Substitution by substitution: an antibody Fv against ATP synthase subunit alpha

The target, from the F0F1 ATP synthase subunit alpha of Gammaproteobacteria: MTELLKQKQYAPMSVAQQGLVLFAAERGYLEDVELAKIGSFEAALLAYVDRDHAPLMQEINQTGGYNDEIEGKLKAILDSFKATQSW

The starting binder, an antibody Fv: VH: QVQLVQSGAEVKKPGASVKVSCKASGYDVDYYFLNWMRQAPGQGLEWMGWIFFRFGAAKYADKFQGRVTFTLDTSISTAYMELSRLRSDDTAVYYCARSDYKRRTFEYWGQGTLVTVSS VL: DVVMTQSPLSLPVTLGQPASISCRSSQSVVSSNGNNKLHWYLQKPGQSPQLLIYKASNRASGVPDRFSGSGSGTDFTLKISRVEAEDVGVYYCMQSLRTPRTFGQGTKLEIK

Predicted complex (target, then binder):
Amino acid sequence: MTELLKQKQYAPMSVAQQGLVLFAAERGYLEDVELAKIGSFEAALLAYVDRDHAPLMQEINQTGGYNDEIEGKLKAILDSFKATQSW
Amino acid sequence: QVQLVQSGAEVKKPGASVKVSCKASGYDVDYYFLNWMRQAPGQGLEWMGWIFFRFGAAKYADKFQGRVTFTLDTSISTAYMELSRLRSDDTAVYYCARSDYKRRTFEYWGQGTLVTVSS
Amino acid sequence: DVVMTQSPLSLPVTLGQPASISCRSSQSVVSSNGNNKLHWYLQKPGQSPQLLIYKASNRASGVPDRFSGSGSGTDFTLKISRVEAEDVGVYYCMQSLRTPRTFGQGTKLEIK
């Protein structure tokens, strides 16, 4: 447990990156991810969205918030990430 | 061993604020939510919200929005719940409980803190 | 808010007999990947709540196998096959799918 979570050096994460991680946790996307792999899942997810969904991430960073439309897009992104990427 | 230890009982007057602490030990707090619940005498449990240690991000149940604030002191692995503009129906036992990224269940609970609001 | 309704609210039981508690949610508590986000807690007299069953049917660590959970969607049941004196307390269902997290009203189990 402590080995997996020992690094408090993810900072600074952007508002959008923090929000995405919390959205994934809140909406159950981590339920089937082993505890040992949560760090690599997070890193792969953030790389994926920064590569393929940068405009959305920039929009969230600029507005500082989420609405129903943005949450729908995040759901689609997480569904696609889990279906197509490895971690 | 995971432990959540809360501050002691409080007696407050209506209109005051109360700040309850919850000290976490026995685990790395960064990938866990700390939730707050309350239970009025003879009543059921009510979820108030959570704080996520790693980001300091909090979510509040709408009922408490504007009156409750969750904060952290990460140097001592301690969370705080402050409830303002107290009224007599805020009399309750307040609990902290840990949930993780995955299950969103409350497996470890603090011992509870009785807050009594009376004139 | 998802309203959780428990039945019965008071449950006197003879030692050694079975007990059954119903929990119904006002909306489905099934996640998009098929998991029932419905959990059961026991609060023994003078104690903090303790997790009994998570995701409708999984026993938490250290919970005796006389406790079982079942159901899906909106209708859930907690069963105790043979009630023991240590089972006295208030049982709560709780859903974790939606914010706010919501609990049932509680079912007080007593030995008669």

The site combines helical target residues (Q18, V21, L22, A25, E26, R27, I38, E42) with loop residues (M13, G28, L30, E31, D32, V33, L35), so it offers both hydrophobic surface and acidic side chains. Binder residues always carry VH or VL here, and unlabelled residues are the target's. Numbering is sequential along each chain and follows no antibody scheme. All structures and binding effects come from computation, not measurement. Each step modifies the baseline, the best design so far.

Step 1 combines VH Y101M, VH R104L, VL N33L and VL K37F. Initially, VH Y101 rests against L30 and I38, VH R104 lies on E26 and hydrogen-bonds to its backbone, VL N33 grazes G28 and E31, and VL K37 forms a salt bridge with E31. The binder with these substitutions is a stronger predicted hit and becomes the baseline. In a shifted pose, VH M101 adds A25 to the old contacts, VH L104 stays on E26, VL L33 covers E31 and D32, and VL F37 covers G28 and E31. Elsewhere, VH K59 gains a salt bridge to E26 and VL S31 a hydrogen bond to E31, while VH Y31 leaves I38. Broader packing may outweigh the polar bonds given up, but no single substitution can be credited.

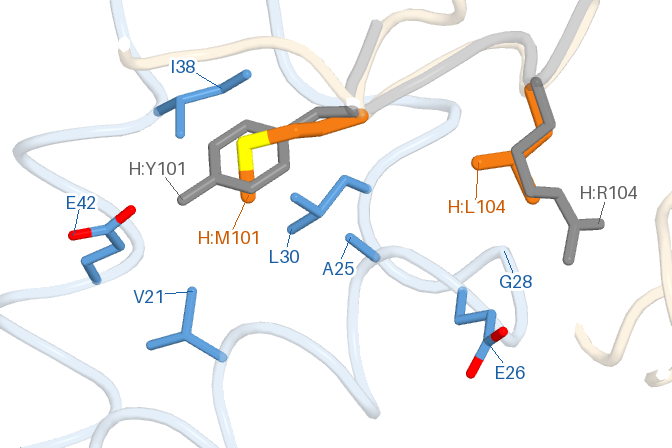
VH Y101M and VH R104L near A25, E26, L30 and I38, with old side chains gray, new ones orange and target residues blue. Each close-up shows one of several predicted models, with close polar atoms joined by dashes; only those that persist from model to model count as bonds in the text.

Step 2 makes VH F33S, VH R54F, VH K102P and VH R103Y. VH F33 sits on L22 and A25, VH R54 pairs with E42, and VH K102 touches E31 and L35 while hydrogen-bonding to the E31 backbone. VH R103 has no lasting contact. On this target, the set is a probable large impairment. The model cannot place the variant reliably, so lost aromatic packing, a lost salt bridge and a proline-constrained loop all remain possible causes.

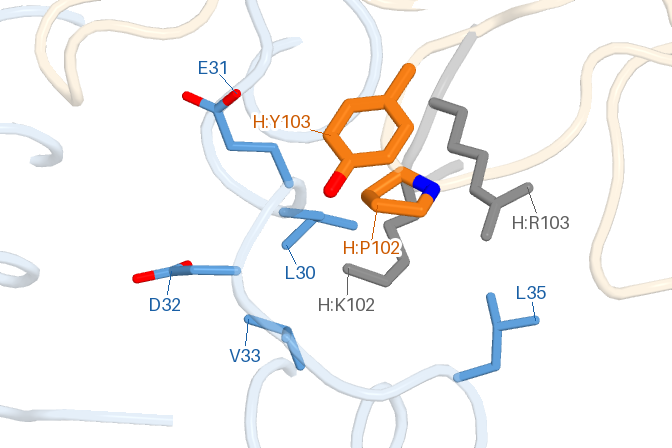
VH K102P and VH R103Y, overlaid on the baseline pose near E31, D32 and L35.

Step 3 pairs VH R54F with VH K102V, replacing the arginine that bridges to E42 and the lysine that meets E31 and L35. Consider this pair, which tends to worsen predicted binding greatly. No dependable pose emerges. Removing positive charges opposite an acidic site might be costly, but this step alone cannot apportion the blame.

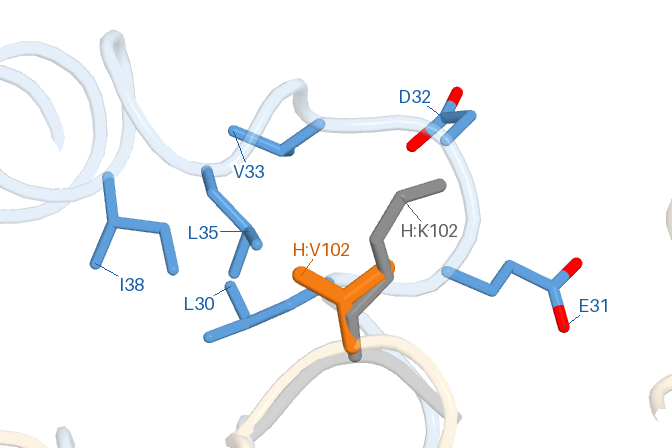
VH K102V beside L30, E31, L35 and I38.

Step 4 makes only VH M101N, at a methionine lying against A25, L30 and I38. If this substitution were made, binding would probably be severely compromised, and the prediction yields no trustworthy pose. A short, polar amide is likely a poor match for this hydrophobic patch, since burying it sheds water without supplying good hydrogen-bond partners.

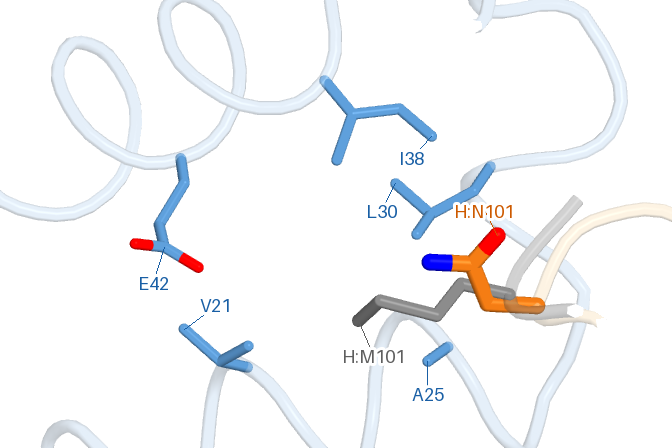
VH M101N among A25, L30 and I38.

Step 5 is VH Y32W, where the tyrosine only brushes L35. Evaluated in the model, the substitution hurts binding. The tryptophan makes the same marginal contact, so the contacts do not explain the loss.

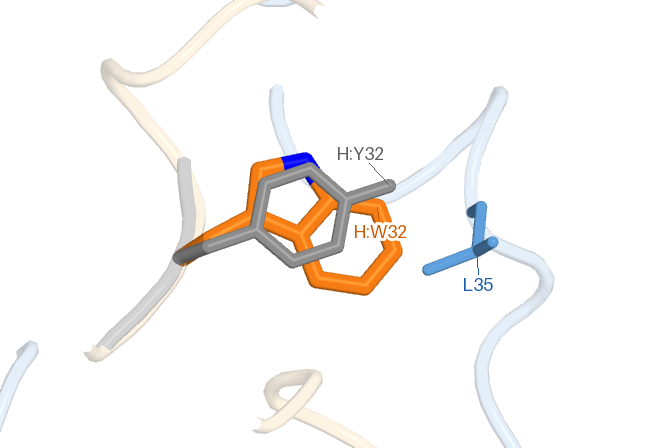
VH Y32W next to L35.

Step 6 combines VH W50F, VH R54T, VL S31K and VL N35A. VH W50 lies against L22 and E26 and hydrogen-bonds to the latter, VH R54 pairs with E42, and VL S31 and VL N35 both hydrogen-bond to E31. The resulting binder is a far weaker predicted hit than the baseline, with no reliable placement. Disturbing the polar partners of E26, E31 and E42 together is a plausible cause.

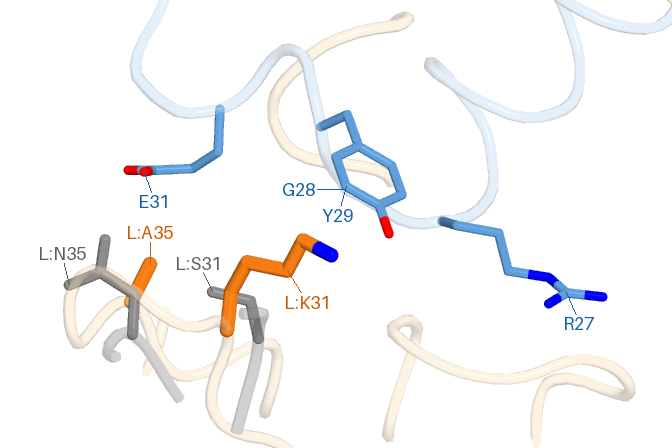
VL S31K and VL N35A near R27, G28 and E31.

Step 7 makes VH M101H and VH K102G. The methionine covers A25, L30 and I38, and the lysine meets E31 and L35. The prediction on this target is a probable impairment. VH H101 touches L30, L35 and I38 and hydrogen-bonds to the V33 backbone, but gives up A25, while VH G102 hardly reaches L30 and E31. E26 also loses its packing with VH L104 and its salt bridge with VL R101. The new contacts apparently fail to repay these losses, and glycine may loosen the loop.

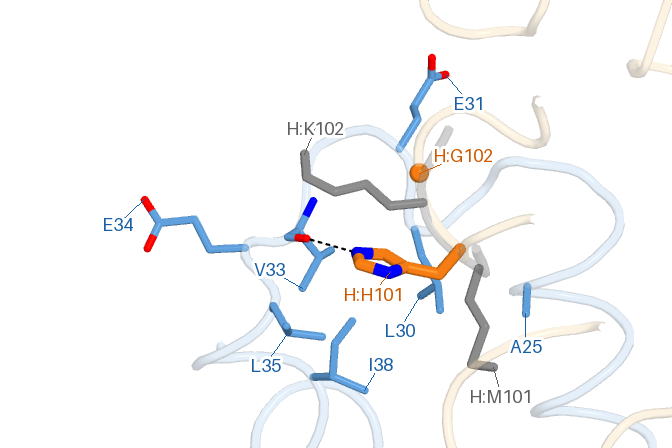
VH M101H and VH K102G with A25, L30, V33, L35 and I38.

Step 8 takes VH K102V alone, replacing the lysine that lies along E31 and L35 and bonds to the E31 backbone. Consider this substitution, which tends to improve modelled binding and so enters the baseline. The valine nestles against L30, E31, L35 and I38, and VH K59 now packs against E26. A compact hydrophobic side chain seems to suit this patch enough to offset the lost hydrogen bond and the lost salt bridges from VL K55 to E31 and VL R101 to E26. The result also points to VH R54F as the likely liability in step 3.

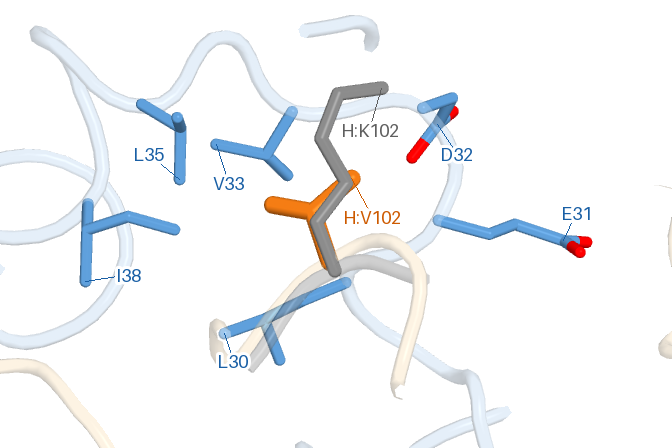
VH K102V with L30, E31, V33, L35 and I38.

Step 9 pairs VH F33Y with VL T99N. The phenylalanine rests on L22 and A25, and the threonine hydrogen-bonds to E26. If both were made, binding would be expected to suffer. VL N99 keeps its bond, and VH Y33 keeps L22 but trades A25 for packing and a hydrogen bond with E26. VL R101 regains its salt bridge to E26 as VH K59 loses hold of it. The added hydroxyl may merely reshuffle partners around an already well-served glutamate.

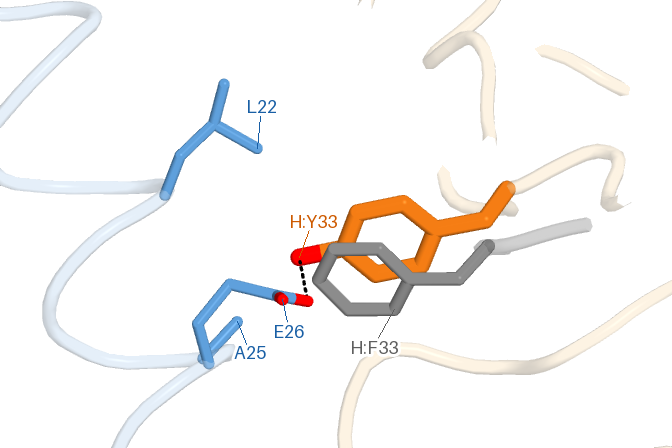
VH F33Y beside L22, A25 and E26.

Step 10 makes VH Y31K and VL S31T. In the current baseline the tyrosine is back against I38, and the serine hydrogen-bonds to E31. Evaluated together, the substitutions help predicted binding, and both are carried forward. The pose shifts, leaving VH K31 without a steady contact, while VL T31 keeps the hydrogen bond and also packs against E31. VL R101 gains a bond to the E26 backbone. Threonine's extra methyl group may tighten the fit, though either substitution could be responsible.

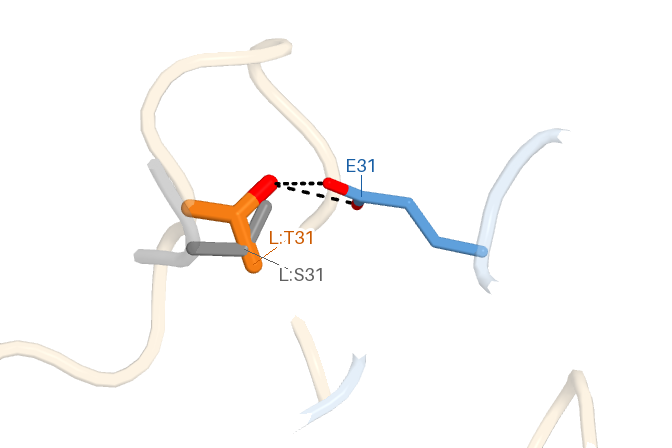
VL S31T next to E31.

Step 11 combines VH D30W, VH R54H, VL L97D and VL R101K. VH D30 has no persistent contact, VH R54 bridges to E42, VL L97 skims E26 and R27, and VL R101 bonds to the E26 backbone. This binder is a much weaker computed hit than the baseline. VH W30 finds no steady partner, VH H54 only grazes M13, and VL D97 skims E26. Salt bridges appear from VL K101 to E26, VH K31 to E42 and VL K55 to E31, but packing is lost at VH K59, VH M101 and VL T31. The new charge pairs seemingly cannot make up for that packing and the arginine, and an aspartate near E26 may add repulsion.

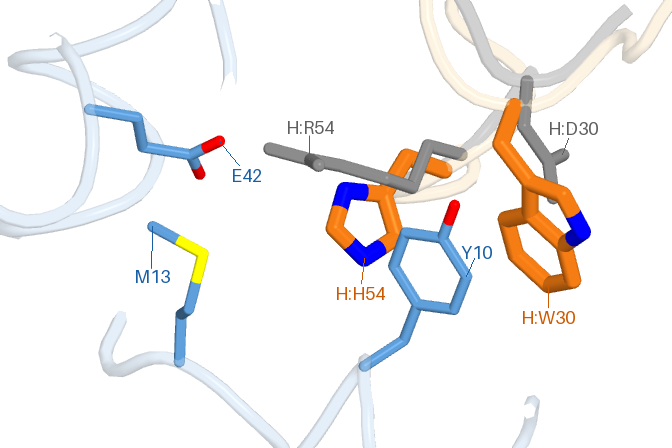
VH R54H and VH D30W with Y10, M13 and E42.

Step 12 makes VH M101Y and VL L33N, both reversions, along with VH L104S and VL F37Y. VH M101 covers A25, L30 and I38, VL L33 meets E31 and D32, VH L104 lies on A25 and E26, and VL F37 touches G28 and E31. On the target, the forecast is a probable severe impairment, with no convincing pose. Each substitution adds polarity at a packing position, which may collectively undermine the interface.

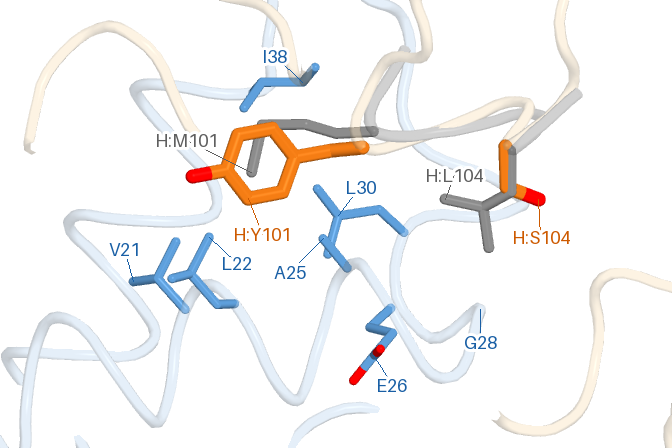
VH M101Y and VH L104S, overlaid on the baseline pose near A25, E26, L30 and I38.

Step 13 pairs VH F55R with VH L104S. The phenylalanine spans M13, Q18, V21 and L22, and the leucine touches A25 and E26. Consider this combination, which tends to worsen predicted binding sharply and leaves the pose unresolved. A charge on a largely nonpolar patch is a likely cost, as is shrinking the leucine to serine.

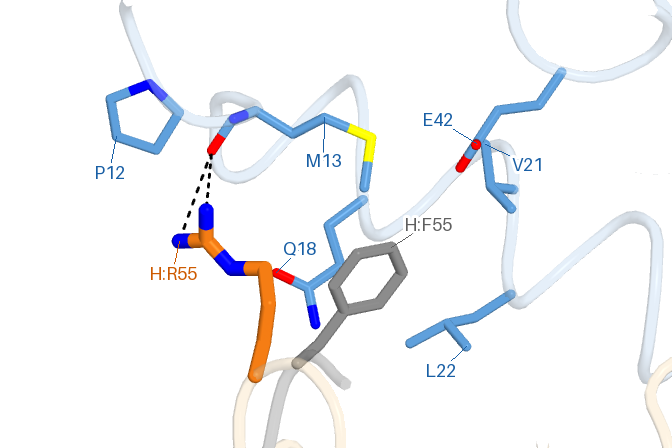
VH F55R among M13, Q18, V21 and L22.

Step 14 tries VH F55L alone, replacing the same ring over M13, Q18, V21 and L22. If it were made, the model suggests, binding would probably be compromised. Leucine retains Q18 and L22 but loses M13 and V21. Hydrophobicity alone appears insufficient here, since the patch seems to need the ring's breadth.

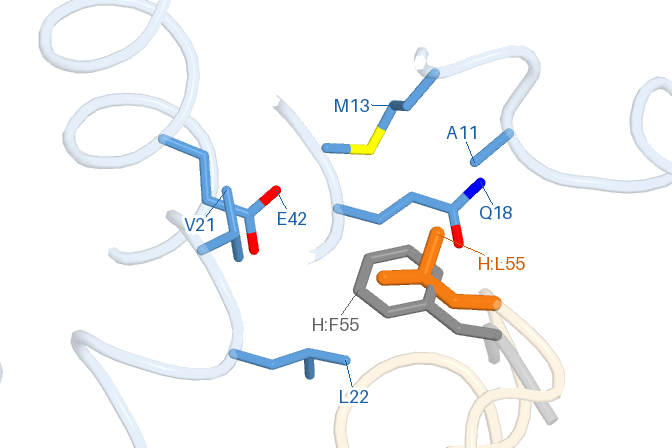
VH F55L facing M13, Q18, V21 and L22.

Step 15 combines VH F33Y with VL S96L. The phenylalanine sits on L22 and A25, and the serine just reaches E26. On evaluation, the pair hurts computed binding. Both new residues keep the old contacts, but packing is lost between VH K59 and E26, VH D100 and L35, and VH M101 and I38, although VL K55 gains a salt bridge to E31. The added bulk may unsettle neighbouring side chains. VH F33Y is never tried alone, so its share is uncertain.

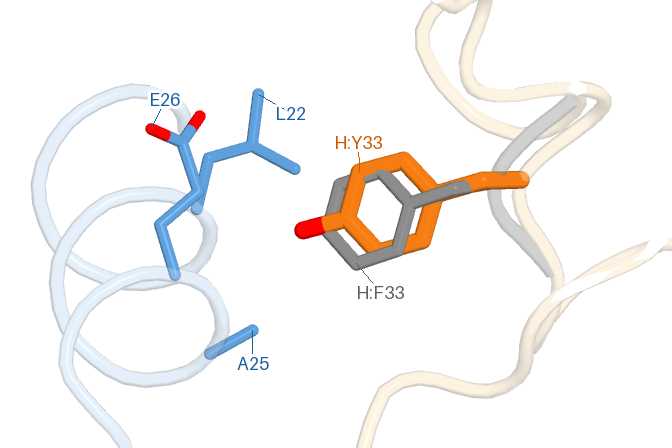
VH F33Y near L22, A25 and E26.

The best design overall is the baseline from step 10, which has a confidently modelled interface and is predicted to bind far better than the start. It carries VH Y31K, VH Y101M, VH K102V, VH R104L, VL S31T, VL N33L and VL K37F.

Its sequence: VH: QVQLVQSGAEVKKPGASVKVSCKASGYDVDKYFLNWMRQAPGQGLEWMGWIFFRFGAAKYADKFQGRVTFTLDTSISTAYMELSRLRSDDTAVYYCARSDMVRLTFEYWGQGTLVTVSS VL: DVVMTQSPLSLPVTLGQPASISCRSSQSVVTSLGNNFLHWYLQKPGQSPQLLIYKASNRASGVPDRFSGSGSGTDFTLKISRVEAEDVGVYYCMQSLRTPRTFGQGTKLEIK

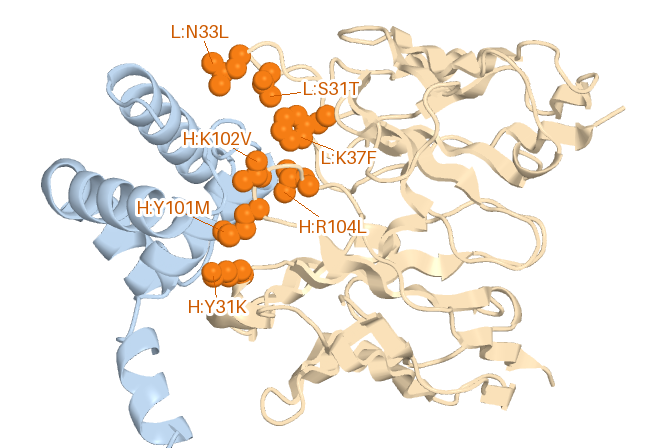
The whole final complex, with the target pale blue, the binder pale orange and side chains that differ from the start as orange spheres.

Against this target, the predictions favor well-fitted hydrophobic packing. Aromatic VH F33, VH W50, VH F52 and VH F55 surround L22, with the VH F55 ring extending to M13 and V21. Nonpolar VH M101, VH V102 and VH L104 together cover A25, L30, L35 and I38, while VL L33 and VL F37 lie over the loop around E31.

They also favor specific partners for the glutamates: VH R54 for E42; VH W50, VH K59 and VL T99 for E26, with VL R101 on its backbone; and small, neutral VL T31 and VL N35 for E31. They disfavor a short polar residue at VH 101, a smaller side chain at VH 55, and tryptophan at VH 32. Every variant that replaces VH R54 or VH F33, or puts serine at VH 104, is also predicted to bind worse, though always alongside other substitutions. Acidic as the site is, the predictions argue against giving up close packing for extra salt bridges.